Nanobody substitutions against a Gamma-glutamylcyclotransferase family protein from Tylenchina

The target is a Gamma-glutamylcyclotransferase family protein from Tylenchina.

Target sequence: MTYERHLVFLYGTLKTGEPNHHVLNNPDTGVHELIGIGHTIEKFTLVIATQFNIPFLLNEPGKGHQITGEIYSVDEKKLAELDRLEDYPNLYKREKHSIKMINDEVLHAWIYLLPIWSEEIVQTASAPLQIYNSNGPHGRVLEKTKILEIMERENLNLFQLIKGTQEI

Starting nanobody, the first parent sequence, numbered sequentially from its first residue: QVQLQESGGGLVQPGGSLRLSCAASGSISIFNRLGWYRQDPGKGRELVALIYSNGSTDYAGSVKGRFTISRDNAKNTVYLEMSSLKPEDTAVYYCNADYGASVLGEDDFWGQGTQVTVSS

The two are predicted to dock like this:
Amino acid sequence: MTYERHLVFLYGTLKTGEPNHHVLNNPDTGVHELIGIGHTIEKFTLVIATQFNIPFLLNEPGKGHQITGEIYSVDEKKLAELDRLEDYPNLYKREKHSIKMINDEVLHAWIYLLPIWSEEIVQTASAPLQIYNSNGPHGRVLEKTKILEIMERENLNLFQLIKGTQEI
Amino acid sequence: QVQLQESGGGLVQPGGSLRLSCAASGSISIFNRLGWYRQDPGKGRELVALIYSNGSTDYAGSVKGRFTISRDNAKNTVYLEMSSLKPEDTAVYYCNADYGASVLGEDDFWGQGTQVTVSS
């Protein structure tokens, strides 16, 4: 039995109204509660990169913008599911950072950050964003079935595409 | 779309060994994460072992030191070598593959499962 709760800041496709929000809503993987909207106090580089409509929050503190997103309270089971989805610690890392909520309260929440990225990320990155919306003018493939088709046809591994050949 | 098929399950005595295979209908090199899960009746699936595209592995504590996961990209096959089997290892074993990025959400692939029974 666990009743420990964690705060998580979500900035990408898991947000309310974004394509993968239903993953967060799955009761079989734990419980969650939306606390509210806020922004990071620290600046980060948020981009869409690759040929796919994928947001990445790059671990470049002090660069880019204060990032707008949503803070959720989650139990340990849901935090473990988020870790699995983000492939923590192999693809993403997570760190606690200060979030200023709309009501001016400051909360400390886990944020998933991309610590290492390939030249593909550099070459394809959008301009730095303050907020991610999947419906924005990105011109990139968002539909899952099409993403999977392209990956199979081109023998693409997303991990290698995002991190490159270096494993550190 | 890739399909996964497990084989190699069966009945074995405690202390015995089995090798499970998971054959994919397409390239397994596109997946970041391949693994084995198992399920007792009435429970959810639990992680047994994972292998990543970089070759690193991860195991549930209950099987560490007894089970070995491996992959053969040329044969598009994932293996689970099980040794020192215990009655507690009795379950249906499922092969799983996923792309390892949240952009695809819960888009992972499962086999139909293979029964492993360890009877005293």
């Amino acid at each position: 039995m666990t009743y420990e709760r964690h705060l998580v800041f979500l900035y990408g496709t898991l947000k309310t109204g974004e394509p993968n929000h239903h993953v967060l809503n799955n009761p079989d993987t734990g419980v969650h509660e939306l606390i509210g909207i806020g922004h990071t106090i620290e600046k980060f580089t948020l981009v869409i990169a690759t040929q796919f409509n994928i947001p990445f929050l790059l671990n470049e503190p002090g660069k880019g913008h204060q990032i707008t997103g949503e803070i959720y309270s989650v139990d340990e089971k849901k935090l473990a599911e988020l870790d699995r989805l983000e492939d923590y610690p192999n693809l993403y890392k997570r760190e606690k950072h200060s979030i200023k909520m709309i009501n001016d309260e400051v909360l400390h929440a886990w944020i998933y950050l991309l610590p290492i990225w390939s030249e593909e990320i550099v070459q394809t990155a959008s301009a730095p964003l303050q907020i991610y919306n999947s419906n924005g003018p990105h011109g990139r493939v968002l539909e899952k079935t099409k993403i999977l088709e392209i990956m199979e046809r081109e023998n693409l591994n997303l991990f290698q595409l995002i991190k490159g050949t270096q494993e550190i | 779309q890739v399909q996964l098929q497990e084989s190699g399950g069966g009945l074995v005595q405690p202390g015995g060994s089995l090798r499970l295979s998971c054959a994919a209908s397409g390239s397994i090199s596109i997946f970041n994460r391949l693994g084995w899960y198992r399920q007792d009746p009435g429970k959810g699936r639990e992680l047994v072992a994972l292998i990543y595209s970089n070759g690193s592995t991860d195991y549930a504590g209950s099987v560490k030191g007894r089970f070995t996961i491996s992959r053969d990209n040329a044969k598009n096959t994932v293996y689970l070598e099980m040794s020192s089997l215990k009655p507690e290892d009795t379950a249906v074993y499922y092969c799983n593959a996923d792309y390892g990025a949240s952009v695809l959400g819960e888009d992972d692939f499962w086999g139909q499962g293979t029964q492993v029974t360890v009877s005293s």

Every structure here is a computed model, and every result is a predicted change in binding that nobody has measured.

1. Q: The first mutant carries I to T at position 30. In the parent sequence, I30 sits in CDR1 and rests against the target's E152, N155 and L156. What does a smaller, more polar side chain do there?
A: Almost nothing: predicted binding is about level, and the parent sequence stays as it is. T30 keeps the target's N155 and L156 but lets go of E152, while the binder's Y99 gains a hydrogen bond to E152. That exchange may be why the swap is tolerated.

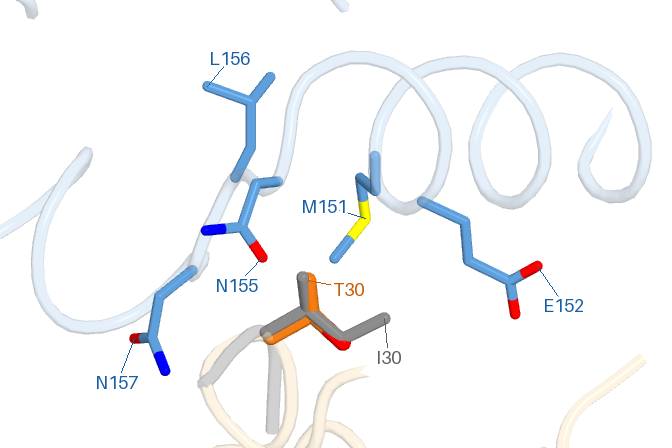
I to T at position 30, with the target's M151, E152, N155, L156 and N157; the old side chain is gray, the new one orange and the target's residues blue. Each close-up shows one of several predicted models, with close polar atoms joined by dashes; the text follows the consensus of the predictions, so the two can differ.

2. Q: Two substitutions come together: I to L at position 30 and L to H at position 104. I30 has the contacts just described. L104, in CDR3, lies against the target's I147, L148 and L158, and its backbone hydrogen-bonds to K144. How does the pair fare?
A: This mutant underperforms the parent sequence in silico, so neither change is kept. The model places neither new side chain reliably, so there are no new contacts to read. Histidine is more polar than leucine and probably suits those greasy target residues less, but the test cannot separate the two changes.

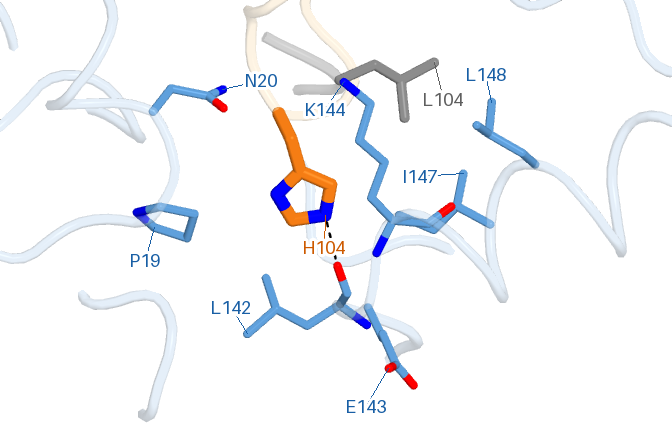
L to H at position 104, with the target's P19, N20, L142, E143, K144, I147 and L148.

3. Q: Next come N to D at position 54 and E to D at position 106. N54, in CDR2, has no lasting contact with the target. E106, in CDR3, touches the target's V23 and hydrogen-bonds to N26. Does this double mutant gain or lose?
A: It is expected to enhance affinity, and both substitutions are carried forward. D54 now meets the target's F159. D106 still touches V23 but gives up the bond to N26. The new F159 contact may contribute, though the contacts do not settle which change matters.

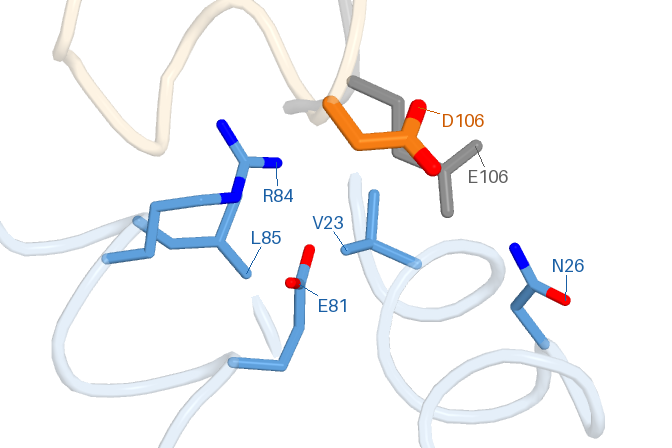
E to D at position 106, with the target's V23, N26, E81, R84 and L85.

4. Q: Two more CDR3 positions change at once: G to S at 100 and D to R at 108. G100 only grazes the target's L85 and D87, and D108 only grazes R84. What follows from a small polar side chain at one site and a reversed charge at the other?
A: The mutant outperforms the parent sequence in silico, and both changes are carried forward. S100 sits against the target's D87, and R108 lies along R84 despite their matching positive charges. The binder's R33 also shifts its hydrogen bond from the backbone of R84 to that of Y88. Charge alone would not favor R108, so the added contact may matter more.

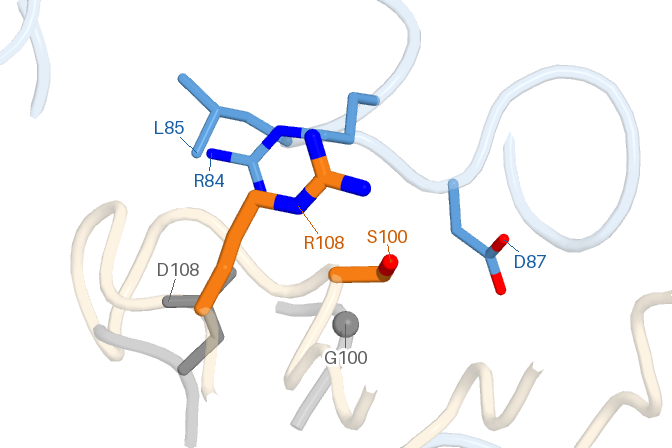
G to S at position 100 and D to R at position 108, with the target's R84, L85 and D87.

5. Q: This mutant has a single substitution, R to P at position 33. R33, in CDR1, forms a salt bridge with the target's D87 and hydrogen-bonds to the backbone of Y88. Can proline stand in?
A: No: the change is predicted to destabilize the complex by a large margin, and the parent sequence is retained. P33 makes no steady contact with the target, and the binder's S100 also loses its hold on D87. The likely reason is that proline has no charge to pair with D87.

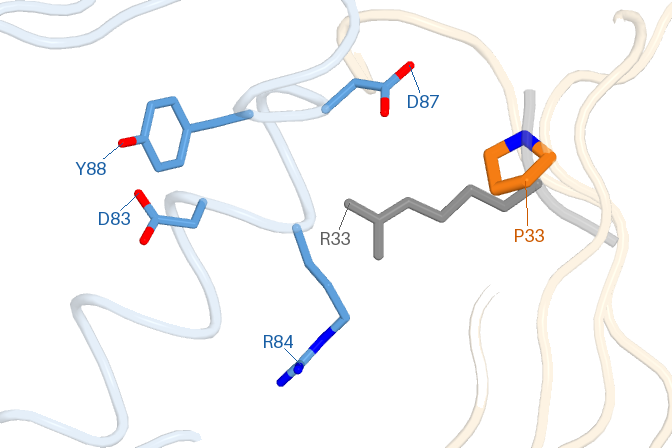
R to P at position 33, with the target's D83, R84, D87 and Y88.

6. Q: Here S becomes L at position 100 and S becomes A at position 102, both in CDR3. S100 touches the target's D87. S102 rests on L85, hydrogen-bonds to E86 through its side chain, and uses its backbone to bond with N20 and L85. Is more grease an advantage?
A: The pair is expected to hurt, and the parent sequence stands. L100 turns to the target's L91 and L158. A102 keeps the backbone bond with L85 but loses those to N20 and E86. Alanine's side chain cannot hydrogen-bond, which may explain part of the loss, though L100 could share the blame.

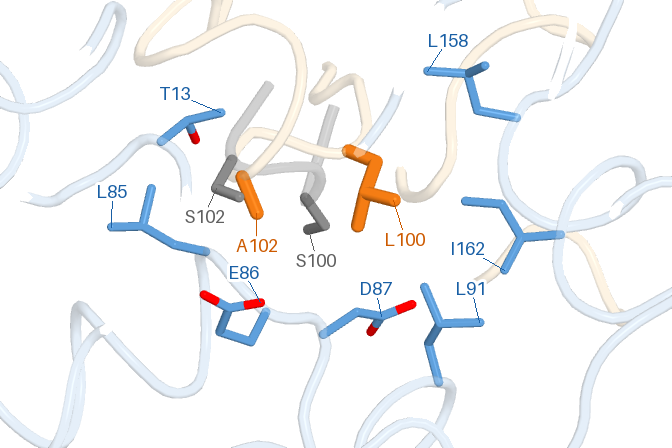
S to L at position 100 and S to A at position 102, with the target's T13, L85, E86, D87, L91, L158 and I162.

7. Q: I to L at position 30 returns, now beside Y to T at position 99. In the current parent sequence, I30 touches the target's M151, and Y99, in CDR3, lies against L148. What happens when both change?
A: Predicted binding falls far below that of the parent sequence, which is kept. Neither new side chain has a trustworthy position in the model. Threonine lacks tyrosine's large aromatic ring, a plausible cause, but L30 is present too and the effects cannot be split.

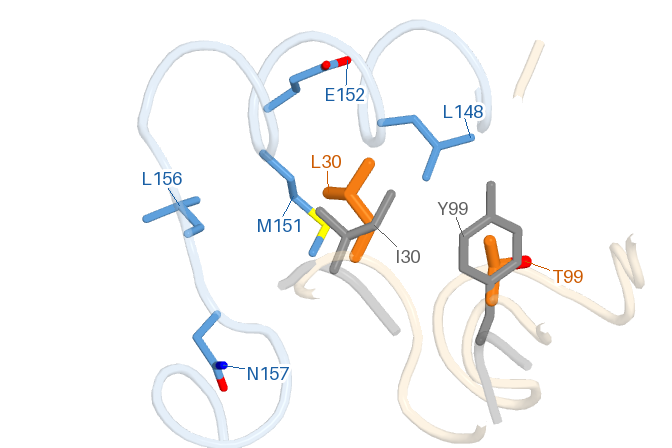
I to L at position 30 and Y to T at position 99, with the target's L148, M151, E152, L156 and N157.

8. Q: Position 106 is revisited with D to Y. D106 touches the target's V23, sits near the like-charged E81, and makes a backbone hydrogen bond to R84. Does a large aromatic side chain improve on it?
A: The mutant underperforms in silico, so D106 stays. Y106 does reach the target's V23 and L85 and hydrogen-bonds to E81, yet the backbone bond to R84 disappears. Elsewhere, the binder's R33 loses Y88 and S53 loses F159. Tyrosine's bulk may disturb the neighboring fit.

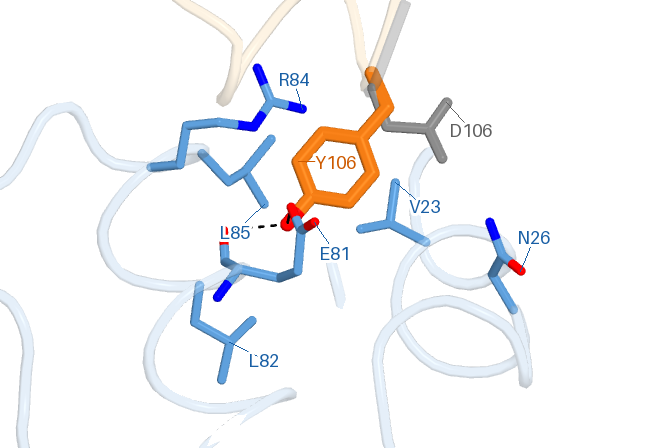
D to Y at position 106, with the target's V23, N26, E81, L82, R84 and L85.

9. Q: Now D becomes E at position 98 and S becomes N at position 100. D98, in CDR3, forms a salt bridge with the target's R84 and lies against it, while S100 touches D87. Both replacements are modestly larger and similar in character. Is that close enough?
A: Not by prediction: the pair is expected to reduce affinity, and the parent sequence remains. E98 keeps the salt bridge but not the close packing on R84, and N100 moves from the target's D87 to L158. The extra length may fit less well, at one site or both.

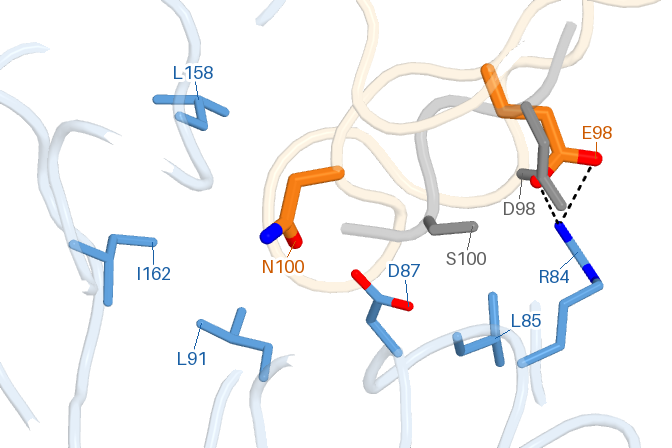
D to E at position 98 and S to N at position 100, with the target's R84, L85, D87, L91, L158 and I162.

10. Q: S to T at position 102 is tested alone. S102 has the contacts with the target's N20, L85 and E86 described earlier. Threonine keeps the hydroxyl and adds a methyl group. Does it matter?
A: It does, and for the worse: the mutant is predicted to destabilize the complex, so S102 stays. T102 preserves the bonds to N20, L85 and E86 and even adds one to the backbone of L85, so its own contacts do not explain the result. Crowding from the extra methyl is one possibility.

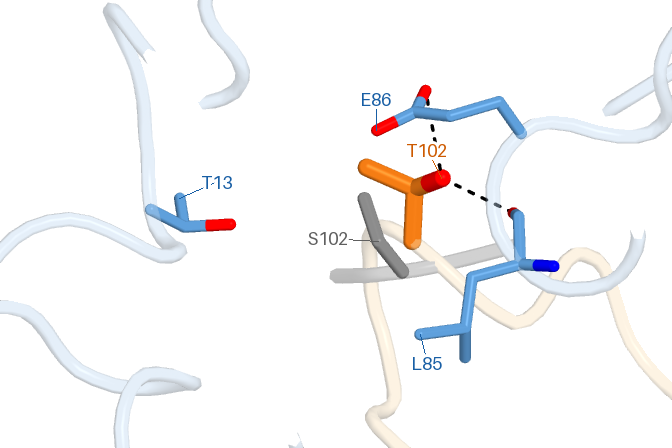
S to T at position 102, with the target's T13, L85 and E86.

11. Q: The next pair is S to Q at position 53 and D to N at position 107. S53, in CDR2, hydrogen-bonds to the target's N157, touches F159, and makes a backbone bond to Q160. D107, in CDR3, forms a salt bridge with K144. What do a longer side chain and a lost charge do?
A: Together they are expected to hurt, and neither is adopted. Q53 still bonds to the target's N157 but no longer touches F159, and N107 merely brushes K144 and L148. Neutral asparagine cannot replace the salt bridge, a likely cost, though Q53 may add to it.

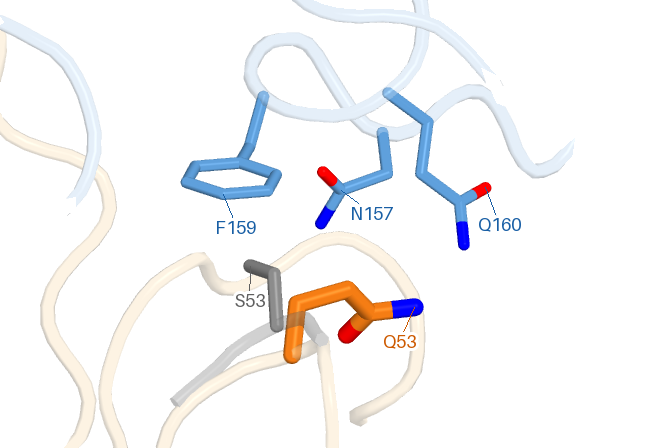
S to Q at position 53, with the target's N157, F159 and Q160.

12. Q: S to V at position 56 joins G to Q at position 105. S56, in CDR2, just reaches the target's N90. G105, in CDR3, skims N20, V23, L85 and K144. Is there room for more side chain?
A: The mutant underperforms the parent sequence in silico, which carries on unchanged. V56 has no lasting contact, while Q105 rests on the target's L85. The binder's R33, S53 and D98 each lose a contact elsewhere. Q105 may be too large for its site, but this pair alone cannot show that.

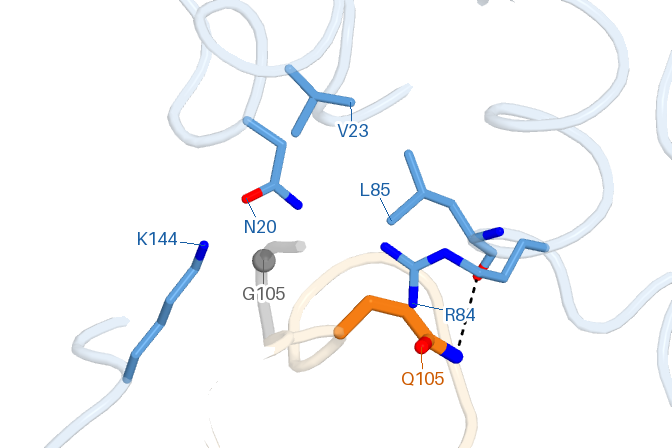
G to Q at position 105, with the target's N20, V23, R84, L85 and K144.

13. Q: G to N at position 105 is now the only substitution, starting from the same light contacts. Does a shorter polar side chain do better?
A: It too is expected to reduce affinity, and G105 stays. N105 settles on the target's L85, but the binder's S53 and D54 both lose F159. Since glycine has no side chain, any added bulk here may push the loop out of place.

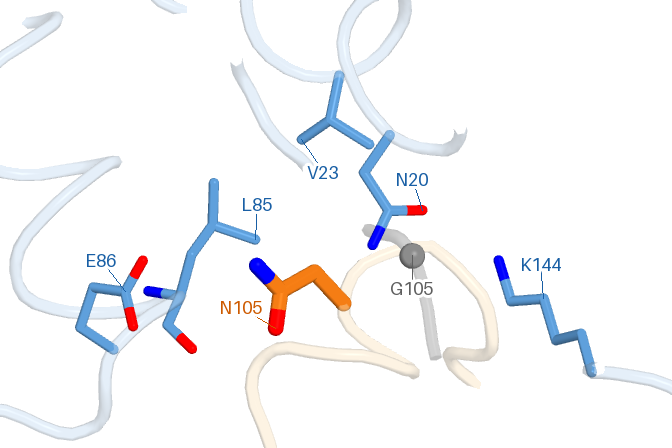
G to N at position 105, with the target's N20, V23, L85, E86 and K144.

14. Q: In CDR1, S becomes V at position 29. S29 meets the target through a backbone hydrogen bond to N157. What might a greasier side chain add?
A: The substitution is predicted to stabilize the complex and is carried forward. V29 keeps the backbone bond and also rests against the target's N155, while the binder's S27 gains a backbone bond to E152. Valine's larger side chain probably supplies the extra contact.

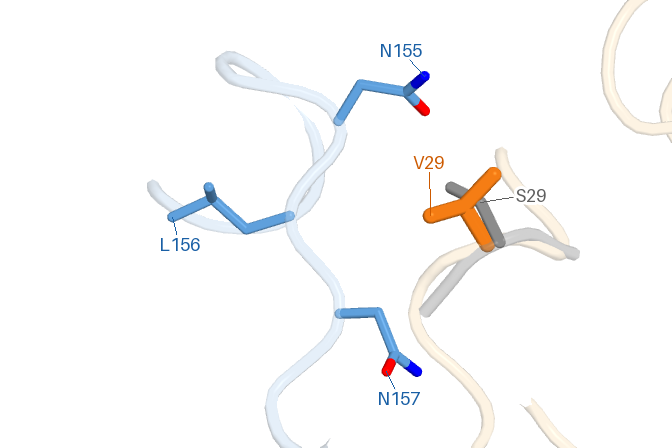
S to V at position 29, with the target's N155, L156 and N157.

15. Q: Finally, two charged residues become aromatic: R to Y at position 33 and D to Y at position 98. R33 pairs with the target's D87 and bonds to the backbone of Y88; D98 pairs with R84. Can tyrosines replace them?
A: The double mutant is predicted to bind far worse, and the parent sequence is kept. Y33 and Y98 make only slight contact with the target, around R84 and L85. Two salt bridges vanish, the likeliest reason, though their separate costs remain unknown.

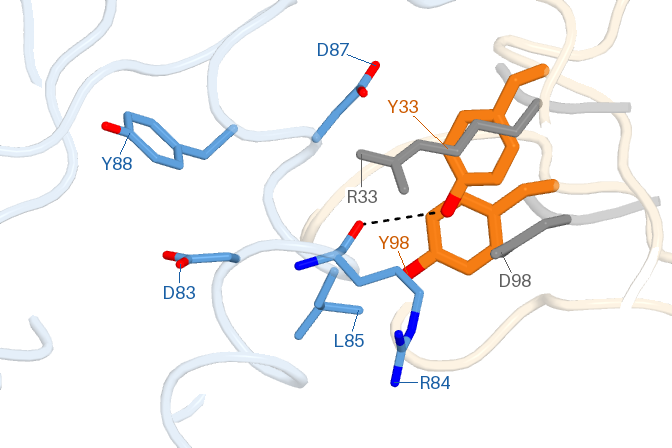
R to Y at position 33 and D to Y at position 98, with the target's D83, R84, L85, D87 and Y88.

The overall best is therefore the parent sequence with D54, S100, D106, R108 and V29, and it is predicted to bind far better than the starting nanobody.

Final nanobody sequence: QVQLQESGGGLVQPGGSLRLSCAASGSIVIFNRLGWYRQDPGKGRELVALIYSDGSTDYAGSVKGRFTISRDNAKNTVYLEMSSLKPEDTAVYYCNADYSASVLGDDRFWGQGTQVTVSS

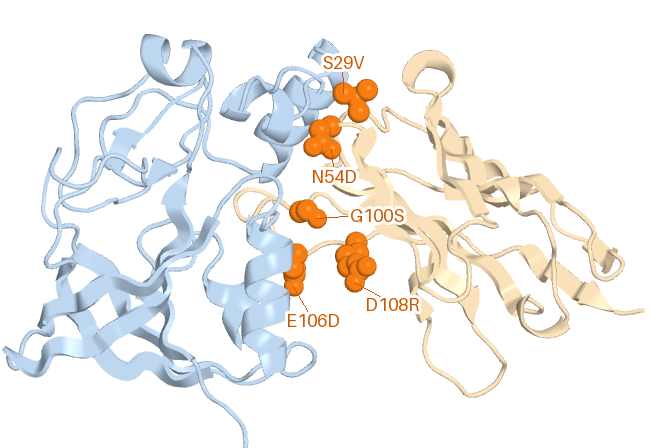
The whole final complex, with the target pale blue, the binder pale orange and the side chains that differ from the start shown as orange spheres.

What does this target want from a binder? The predictions favor matched charges first. A positive R33 faces the target's D87, and its loss is costly both alone and in a pair. Acids at 98 and 107 face R84 and K144, though their replacements were tested only in pairs.

Next comes grease where the target is greasy: L104 against I147, L148 and L158, and Y99 against L148. Both rest on paired tests. V29 beside N155 has clearer support, having been tested alone. Position 30 tolerates threonine, while leucine appears only in losing pairs.

Small residues suit the tight parts of CDR3. S102 is favored over threonine, and over alanine in a paired test. G105 is best left bare, since asparagine alone and glutamine in a pair both fare worse. At 106, aspartate is favored over tyrosine; its advantage over glutamate is less certain, because D54 arrived with it. S100 and R108 also came together, so their credit is shared.

The predictions advise against removing charges that have a partner, placing polar groups among the target's leucines, and adding bulk at 102, 105 or 106, even when the new side chain finds contacts of its own.